# Side-chain substitutions in a minibinder against sconC

The target is the E3 ubiquitin ligase complex SCF subunit sconC from Talaromyces marneffei.

Target sequence: MSGQVTLQSSDSVDITVERAVAERSMLIKNLLEDLGESEEPVPIPNVNESVLKKVIEWCTHHKNDPQSTGEDDDNRRRTTEIDEWDQKFMQVDQEMLFEIILAANYLDIKALLDVGCKTVANMIKGKSPEEIRKTFNIQNDFTPEEEDQIRRENEWAEDR

Starting binder: PARLRRERRQDLAMMKRFMIVYARPGHRDLDAFDRMAERERRRIAGWEPRVLQLFRILAGAFRDLTRERLAQ

This is the structural model for those sequences.
Amino acid sequence: MSGQVTLQSSDSVDITVERAVAERSMLIKNLLEDLGESEEPVPIPNVNESVLKKVIEWCTHHKNDPQSTGEDDDNRRRTTEIDEWDQKFMQVDQEMLFEIILAANYLDIKALLDVGCKTVANMIKGKSPEEIRKTFNIQNDFTPEEEDQIRRENEWAEDR
Amino acid sequence: PARLRRERRQDLAMMKRFMIVYARPGHRDLDAFDRMAERERRRIAGWEPRVLQLFRILAGAFRDLTRERLAQ
Repeated sequence: MSGQVTLQSSDSVDITVERAVAERSMLIKNLLEDLGESEEPVPIPNVNESVLKKVIEWCTHHKNDPQSTGEDDDNRRRTTEIDEWDQKFMQVDQEMLFEIILAANYLDIKALLDVGCKTVANMIKGKSPEEIRKTFNIQNDFTPEEEDQIRRENEWAEDR
Repeated sequence: PARLRRERRQDLAMMKRFMIVYARPGHRDLDAFDRMAERERRRIAGWEPRVLQLFRILAGAFRDLTRERLAQ
């Protein structure tokens, strides 16, 4: 009733949260402003229960974060810096990480999206292509022509 | 179902190429990054929409990282 919103996952599970938590999502915030008082669940397509719970966990921890501070990069953008709580939150397998990124983008939760993308960047930062392949168990499937094209486009630098 | 399995296989394939081609530290400028990103976008254009969305998100994030690296 007062101050709560029910969200419905793509696998039809209802989750009730505080309105302040739900409004960390700009998509949900705008929808609720249009709907007024409604008891109907807000459907969240393509985000299943487990992913939605992770998103809600993040939004709950951050529900009191300031929103308008320093949109002008007040000193600079630490593109890979992630606070300690968010680092622990992102200790998930790759499938869940990608699902959180997709969900954050769909729900327009810019801060969560930023943390997710920084997490991916930190996983590969400073690694060679071979180290990245080992880290993620990736086989090289480039054709010789593709490898030649890549080499030509990076001809100026070669690290061993 | 079958769509979810396709998405997961395509996530892996996209990520393999993304990590090797676009995450390389050697890009000289943003135009080189953009050419490689556009080439991959065209290559995967017929893949599942969810995979295409993930690619777009990550390519944007790594473009920003590349811009900042080049500015240093």

All structures and effects on binding described here come from computation, not from experiment.

## Helix 3 and its neighbors

The mutant H27L+R28E+M36F+I57P is predicted to bind more weakly than the start. In binder helix 3, I57 rests against target I101 and N105, whereas proline meets target L113. Proline also lacks the backbone hydrogen that a helix uses, making it a plausible culprit among the four.

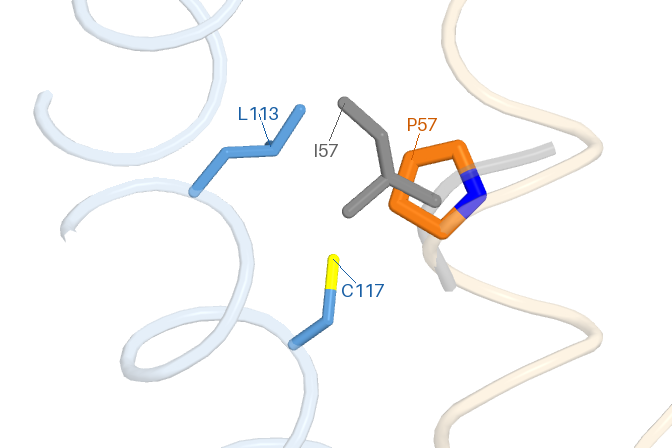
I57P near target L113 and C117, with the old binder laid onto the new pose (old side chain gray, new orange, target residues blue). The close-ups each come from a single predicted structure, whose polar contacts are dashed; the text counts only contacts that most of the models share.

R8H+H27L+M36Q+F62T, also made from the start, is computed to be unfavorable. H8 trades a salt bridge with target E95 for a hydrogen bond to the backbone of target N46. F62 covers target V120, A121 and I124, but threonine only grazes A121, probably leaving that nonpolar patch underfilled.

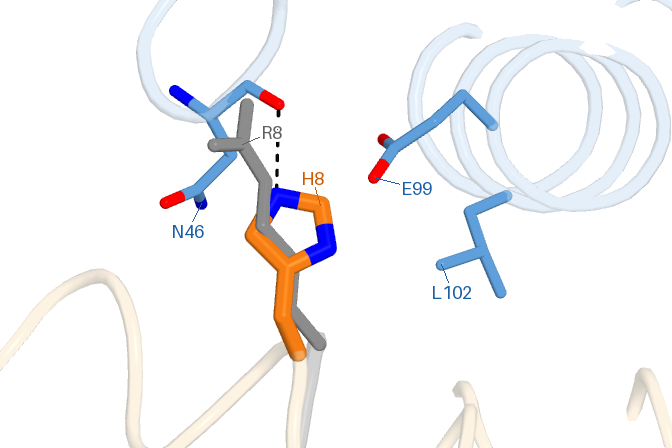
R8H beside target N46, E99 and L102, with the old binder overlaid on the new pose.

V21W+R28L+L65H is predicted to boost binding greatly and becomes the best design so far. The broad ring of W21 keeps valine's contact with target F142 and extends to I150. H65 settles against target T80, while L28 has no stable partner. Added packing may explain the gain, but no single substitution can take the credit.

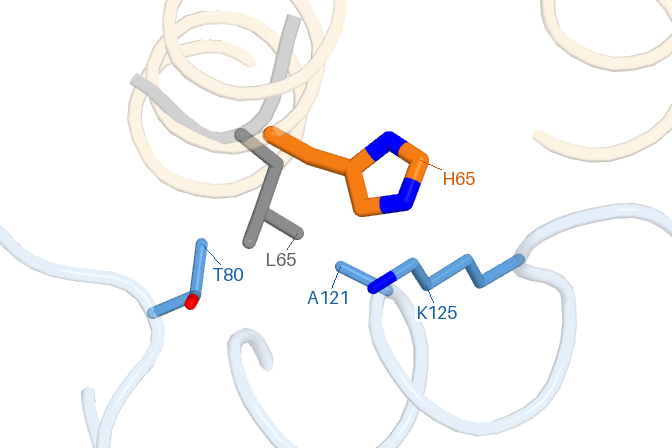
L65H with target T80, A121 and K125, the old binder superimposed on the new pose.

## Along helix 1

Adding R17E+M19S+M36Y+A61F is predicted to destabilize the complex. The binder's M19 sits among target F98, V120, I124, I132 and F136, a hydrophobic pocket that serine seems too small and polar to fill. R17E removes a salt bridge to target E146. The binder also docks differently, which blurs the individual effects.

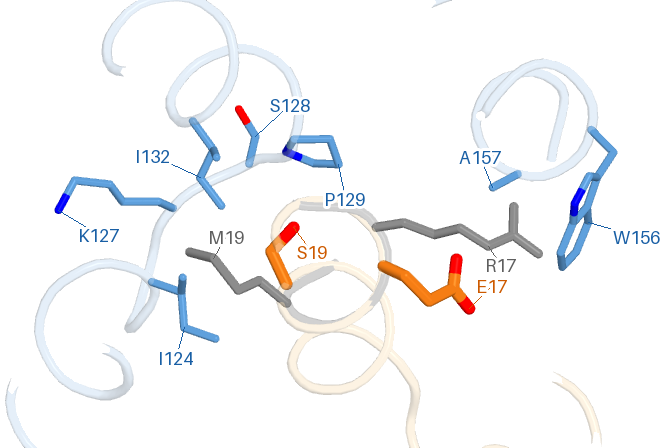
M19S and R17E with target I124, P129, I132, W156 and A157, the old binder laid onto the new pose.

R24L+P25A+Q53R+I57V is computed to be slightly favorable, and all four substitutions carry forward. R24 lies near target R133 and R151, which share its positive charge. Leucine removes that likely repulsion and nestles against target P129, F142 and I150. R53 adds a hydrogen bond to the backbone of target N105, though binder R50 loses its salt bridge to target D108.

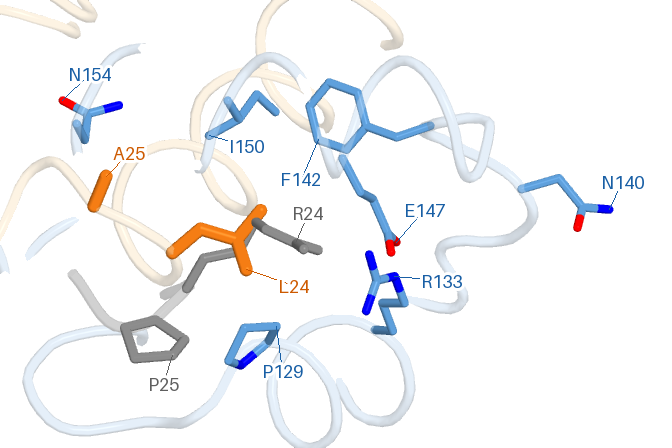
R24L and P25A among target P129, R133, F142, I150 and N154.

Predicted binding diminishes sharply with M19I+A25S+A32E+H65L. Isoleucine retains target F98 and I124 but loses V120, I132 and F136, suggesting that a shorter, branched chain cannot span the pocket. E32 may add to the cost by placing its negative charge near target E158.

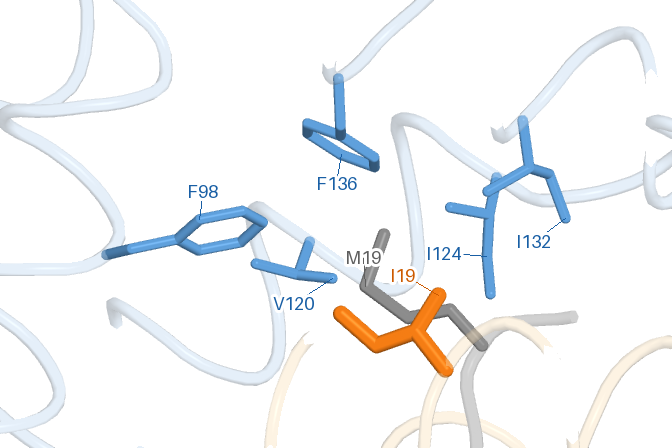
M19I amid target F98, V120, I124, I132 and F136.

W21S+H65D+E68N leaves predicted binding about the same and is not kept. S21 gives up target I150, and N68 loses a hydrogen bond to target T80. D65 replaces histidine's contacts with a salt bridge to target K125, which may offset those losses.

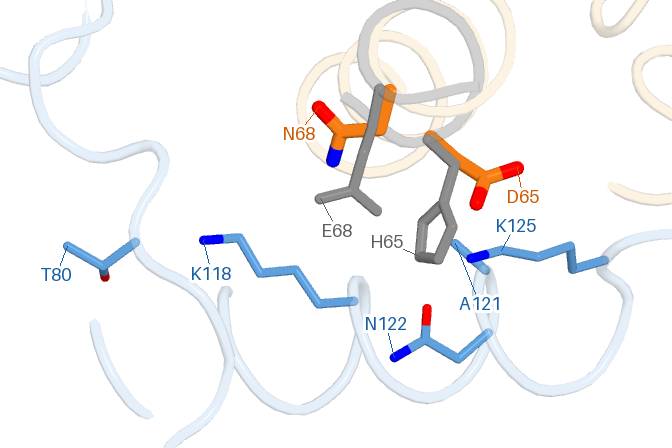
H65D and E68N near target T80, A121, N122 and K125.

## The target surface around I132 and F142

M19W+I20L+W21D+R35K is predicted to bind far more weakly than the best design so far. The binder cannot be placed reliably, so its new contacts are unknown. Tryptophan may overfill the pocket around position 19, and aspartate brings a charge to where W21 meets the nonpolar target residues F142 and I150.

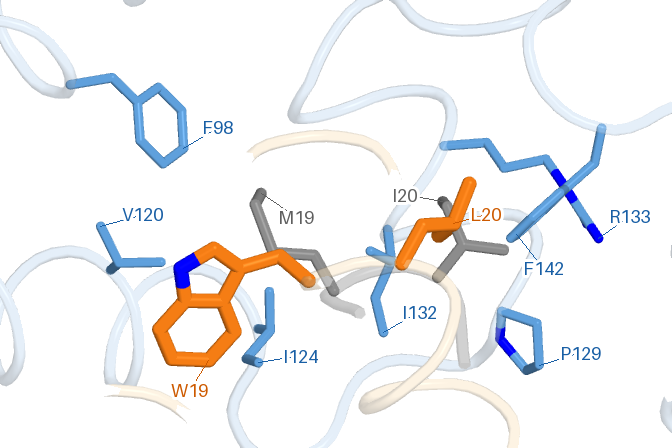
I20L and M19W with target F98, V120, I124, I132, R133 and F142.

K16R+I20F+D64H+E68Q is computed to be strongly unfavorable. I20 fits against target I132, R133, I138, D141 and F142. In the mutant, both F20 and its neighbor M19 lose target I132, as though the ring disturbs their fit, and R16 loses lysine's packing against target F98 and I138. New hydrogen bonds from H64 to the target backbone at R78 and T80 apparently cannot compensate.

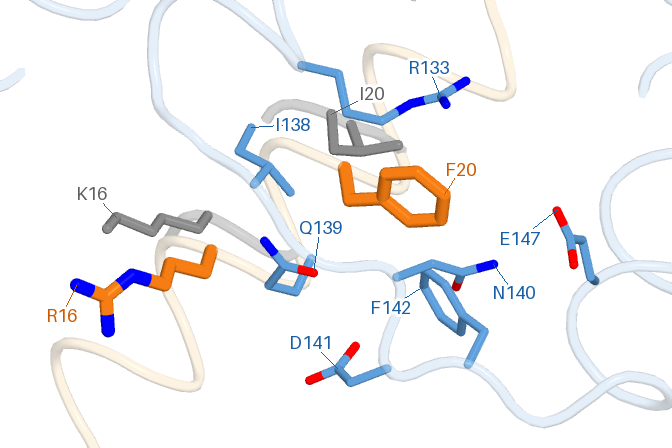
I20F and K16R beside target R133, I138, N140 and F142.

A large destabilization is predicted for M19F+R39N+R67D. F19 touches target F98, V120 and F136 but misses I124 and I132, perhaps because a rigid ring cannot follow the pocket as flexible methionine does. R39N also removes a salt bridge to target E153.

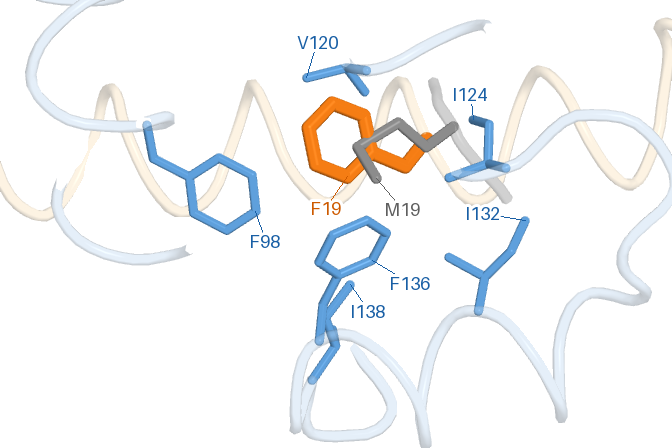
M19F surrounded by target F98, V120, I124, I132 and F136.

P1N+W21V+D31E+L58F is computed to be roughly neutral, so the best design so far stands. Here valine reaches target F142 and I150 just as tryptophan does, suggesting that position 21 does not need a large ring. F58 adds a contact with target V120, while binder F62 loses its own.

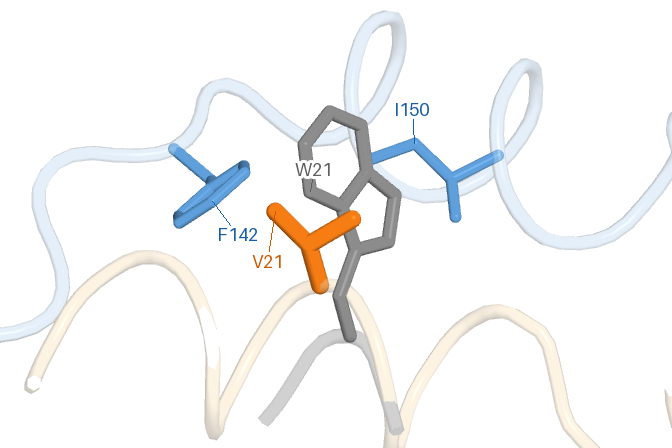
W21V next to target F142 and I150.

R17H+I20R+F62I+H65E is predicted to diminish binding severely. No dependable model of the complex emerges, so only the old contacts offer clues. I20R puts a long, charged chain into a largely nonpolar site, and F62I removes the ring covering target V120, A121 and I124.

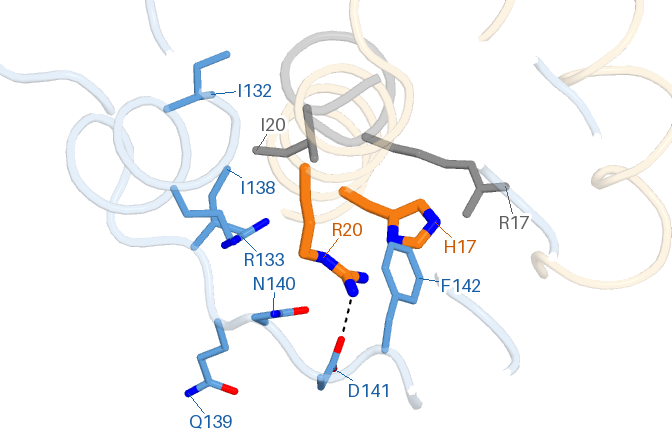
I20R and R17H near target I132, R133, I138, D141 and F142.

With R5L+M19F+W21L+A23Y, predicted binding is much weaker. The binder's placement is too uncertain for contacts to explain why. Possibly phenylalanine again fits poorly at position 19, or tyrosine is too bulky where the small A23 meets target P129.

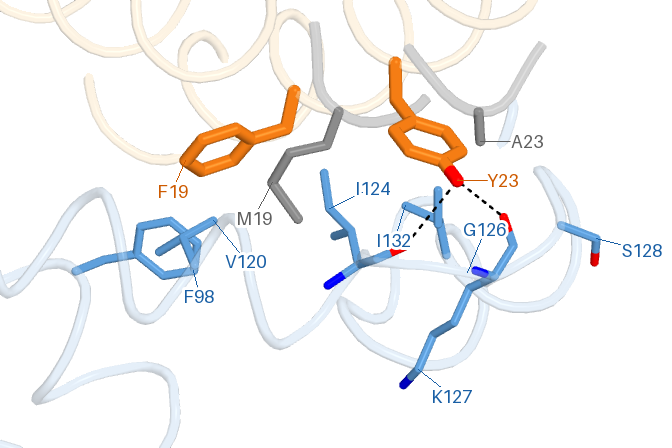
M19F and A23Y with target F98, V120, I124, K127 and I132.

M19F+R35F+R53N+H65Y is predicted to destabilize the complex substantially. F19 keeps target I124 this time but still misses I132. N53 loses the hydrogen bond to the backbone of target N105, and Y65 the one to target N122. M19F recurs in three poorly performing mutants, which implicates it without isolating it.

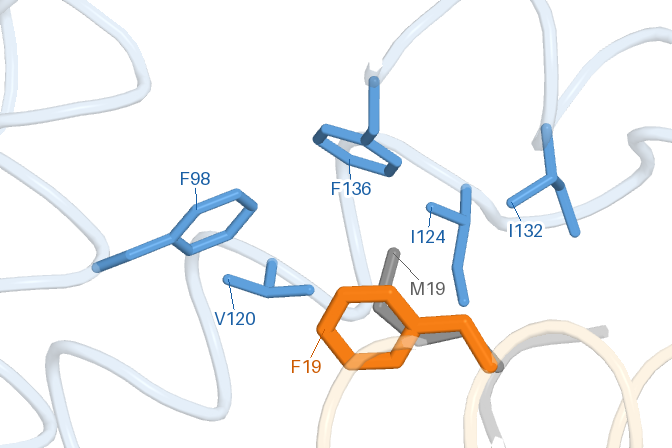
M19F and target residues F98, V120, I124, I132 and F136.

I20L+D29T+R53K is computed to be unfavorable. Leucine matches isoleucine in size yet loses target I132 and D141, hinting that branching matters at position 20. K53 gains a salt bridge to target D108 but keeps only the backbone hydrogen bond with target N105.

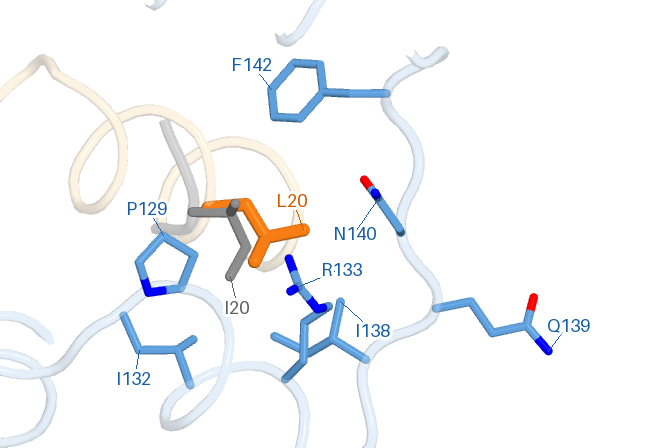
I20L among target I132, R133, I138 and F142.

## The rim of the interface

D11S+H27P+D29S+H65L is predicted to bind slightly more tightly and is kept. L65 lies against target A121 and K125, where leucine may suit the alanine methyl group and lysine's hydrocarbon stem. However, the hydrogen bond to target N122 disappears, S11 only brushes target L102, and P27 and S29 make no lasting target contact. The contacts do not clearly explain this small gain.

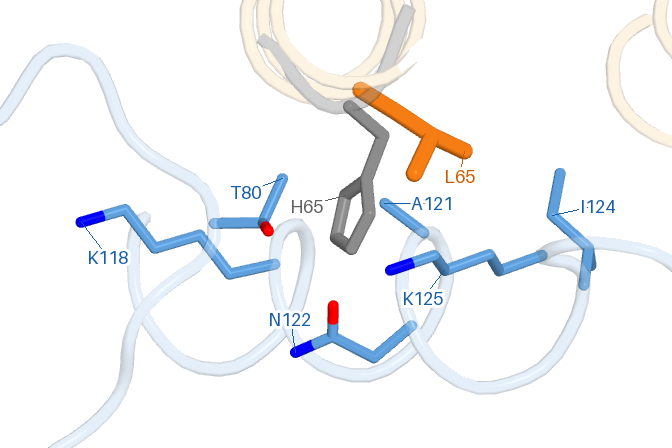
H65L beside target T80, A121, N122 and K125.

## The interface as a whole

That last mutant is the best overall, and it is predicted to bind far more tightly than the start. It carries D11S+W21 in place of V21, along with R24L+P25A+H27P+R28L+D29S+Q53R+I57V, and position 65 is back to leucine.

Final binder: PARLRRERRQSLAMMKRFMIWYALAGPLSLDAFDRMAERERRRIAGWEPRVLRLFRVLAGAFRDLTRERLAQ

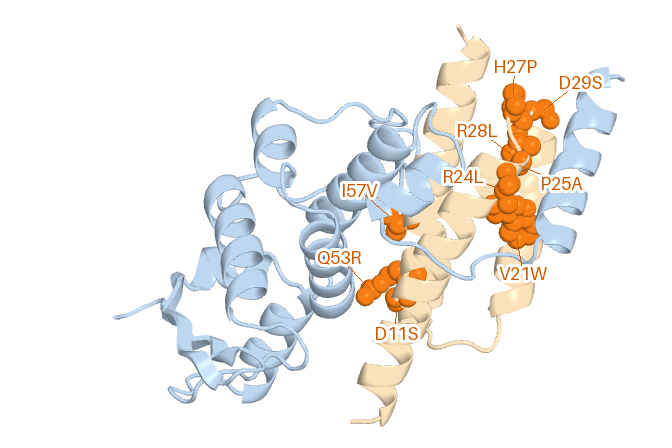
The final complex, with the target pale blue, the binder pale orange and side chains that differ from the start shown as orange spheres.

The predictions favor a closely fitted hydrophobic face built from binder helices 1 and 3. On helix 1, that means flexible methionine at 19 for the pocket lined by target F98, V120, I124, I132 and F136, and isoleucine at 20 to reach both target I132 and F142. Leucine at 24 appears to suit a spot flanked by target arginines. Position 21 is more forgiving, with either tryptophan or valine able to reach target I150.

On helix 3, the favored design sets nonpolar V57, L58, A61 and F62 along the target helix from L113 to I124. Polar residues work at the edges, where R53 pairs with target N105 and D108, and E68 hydrogen-bonds to target T80. Position 65 accepts varied chemistry.

Because the substitutions come in groups, these preferences are inferences. The predictions argue against replacing M19 or I20, even with similar hydrophobic residues, and against shrinking F62, putting proline in the middle of helix 3, or placing a charge beside a like charge on the target.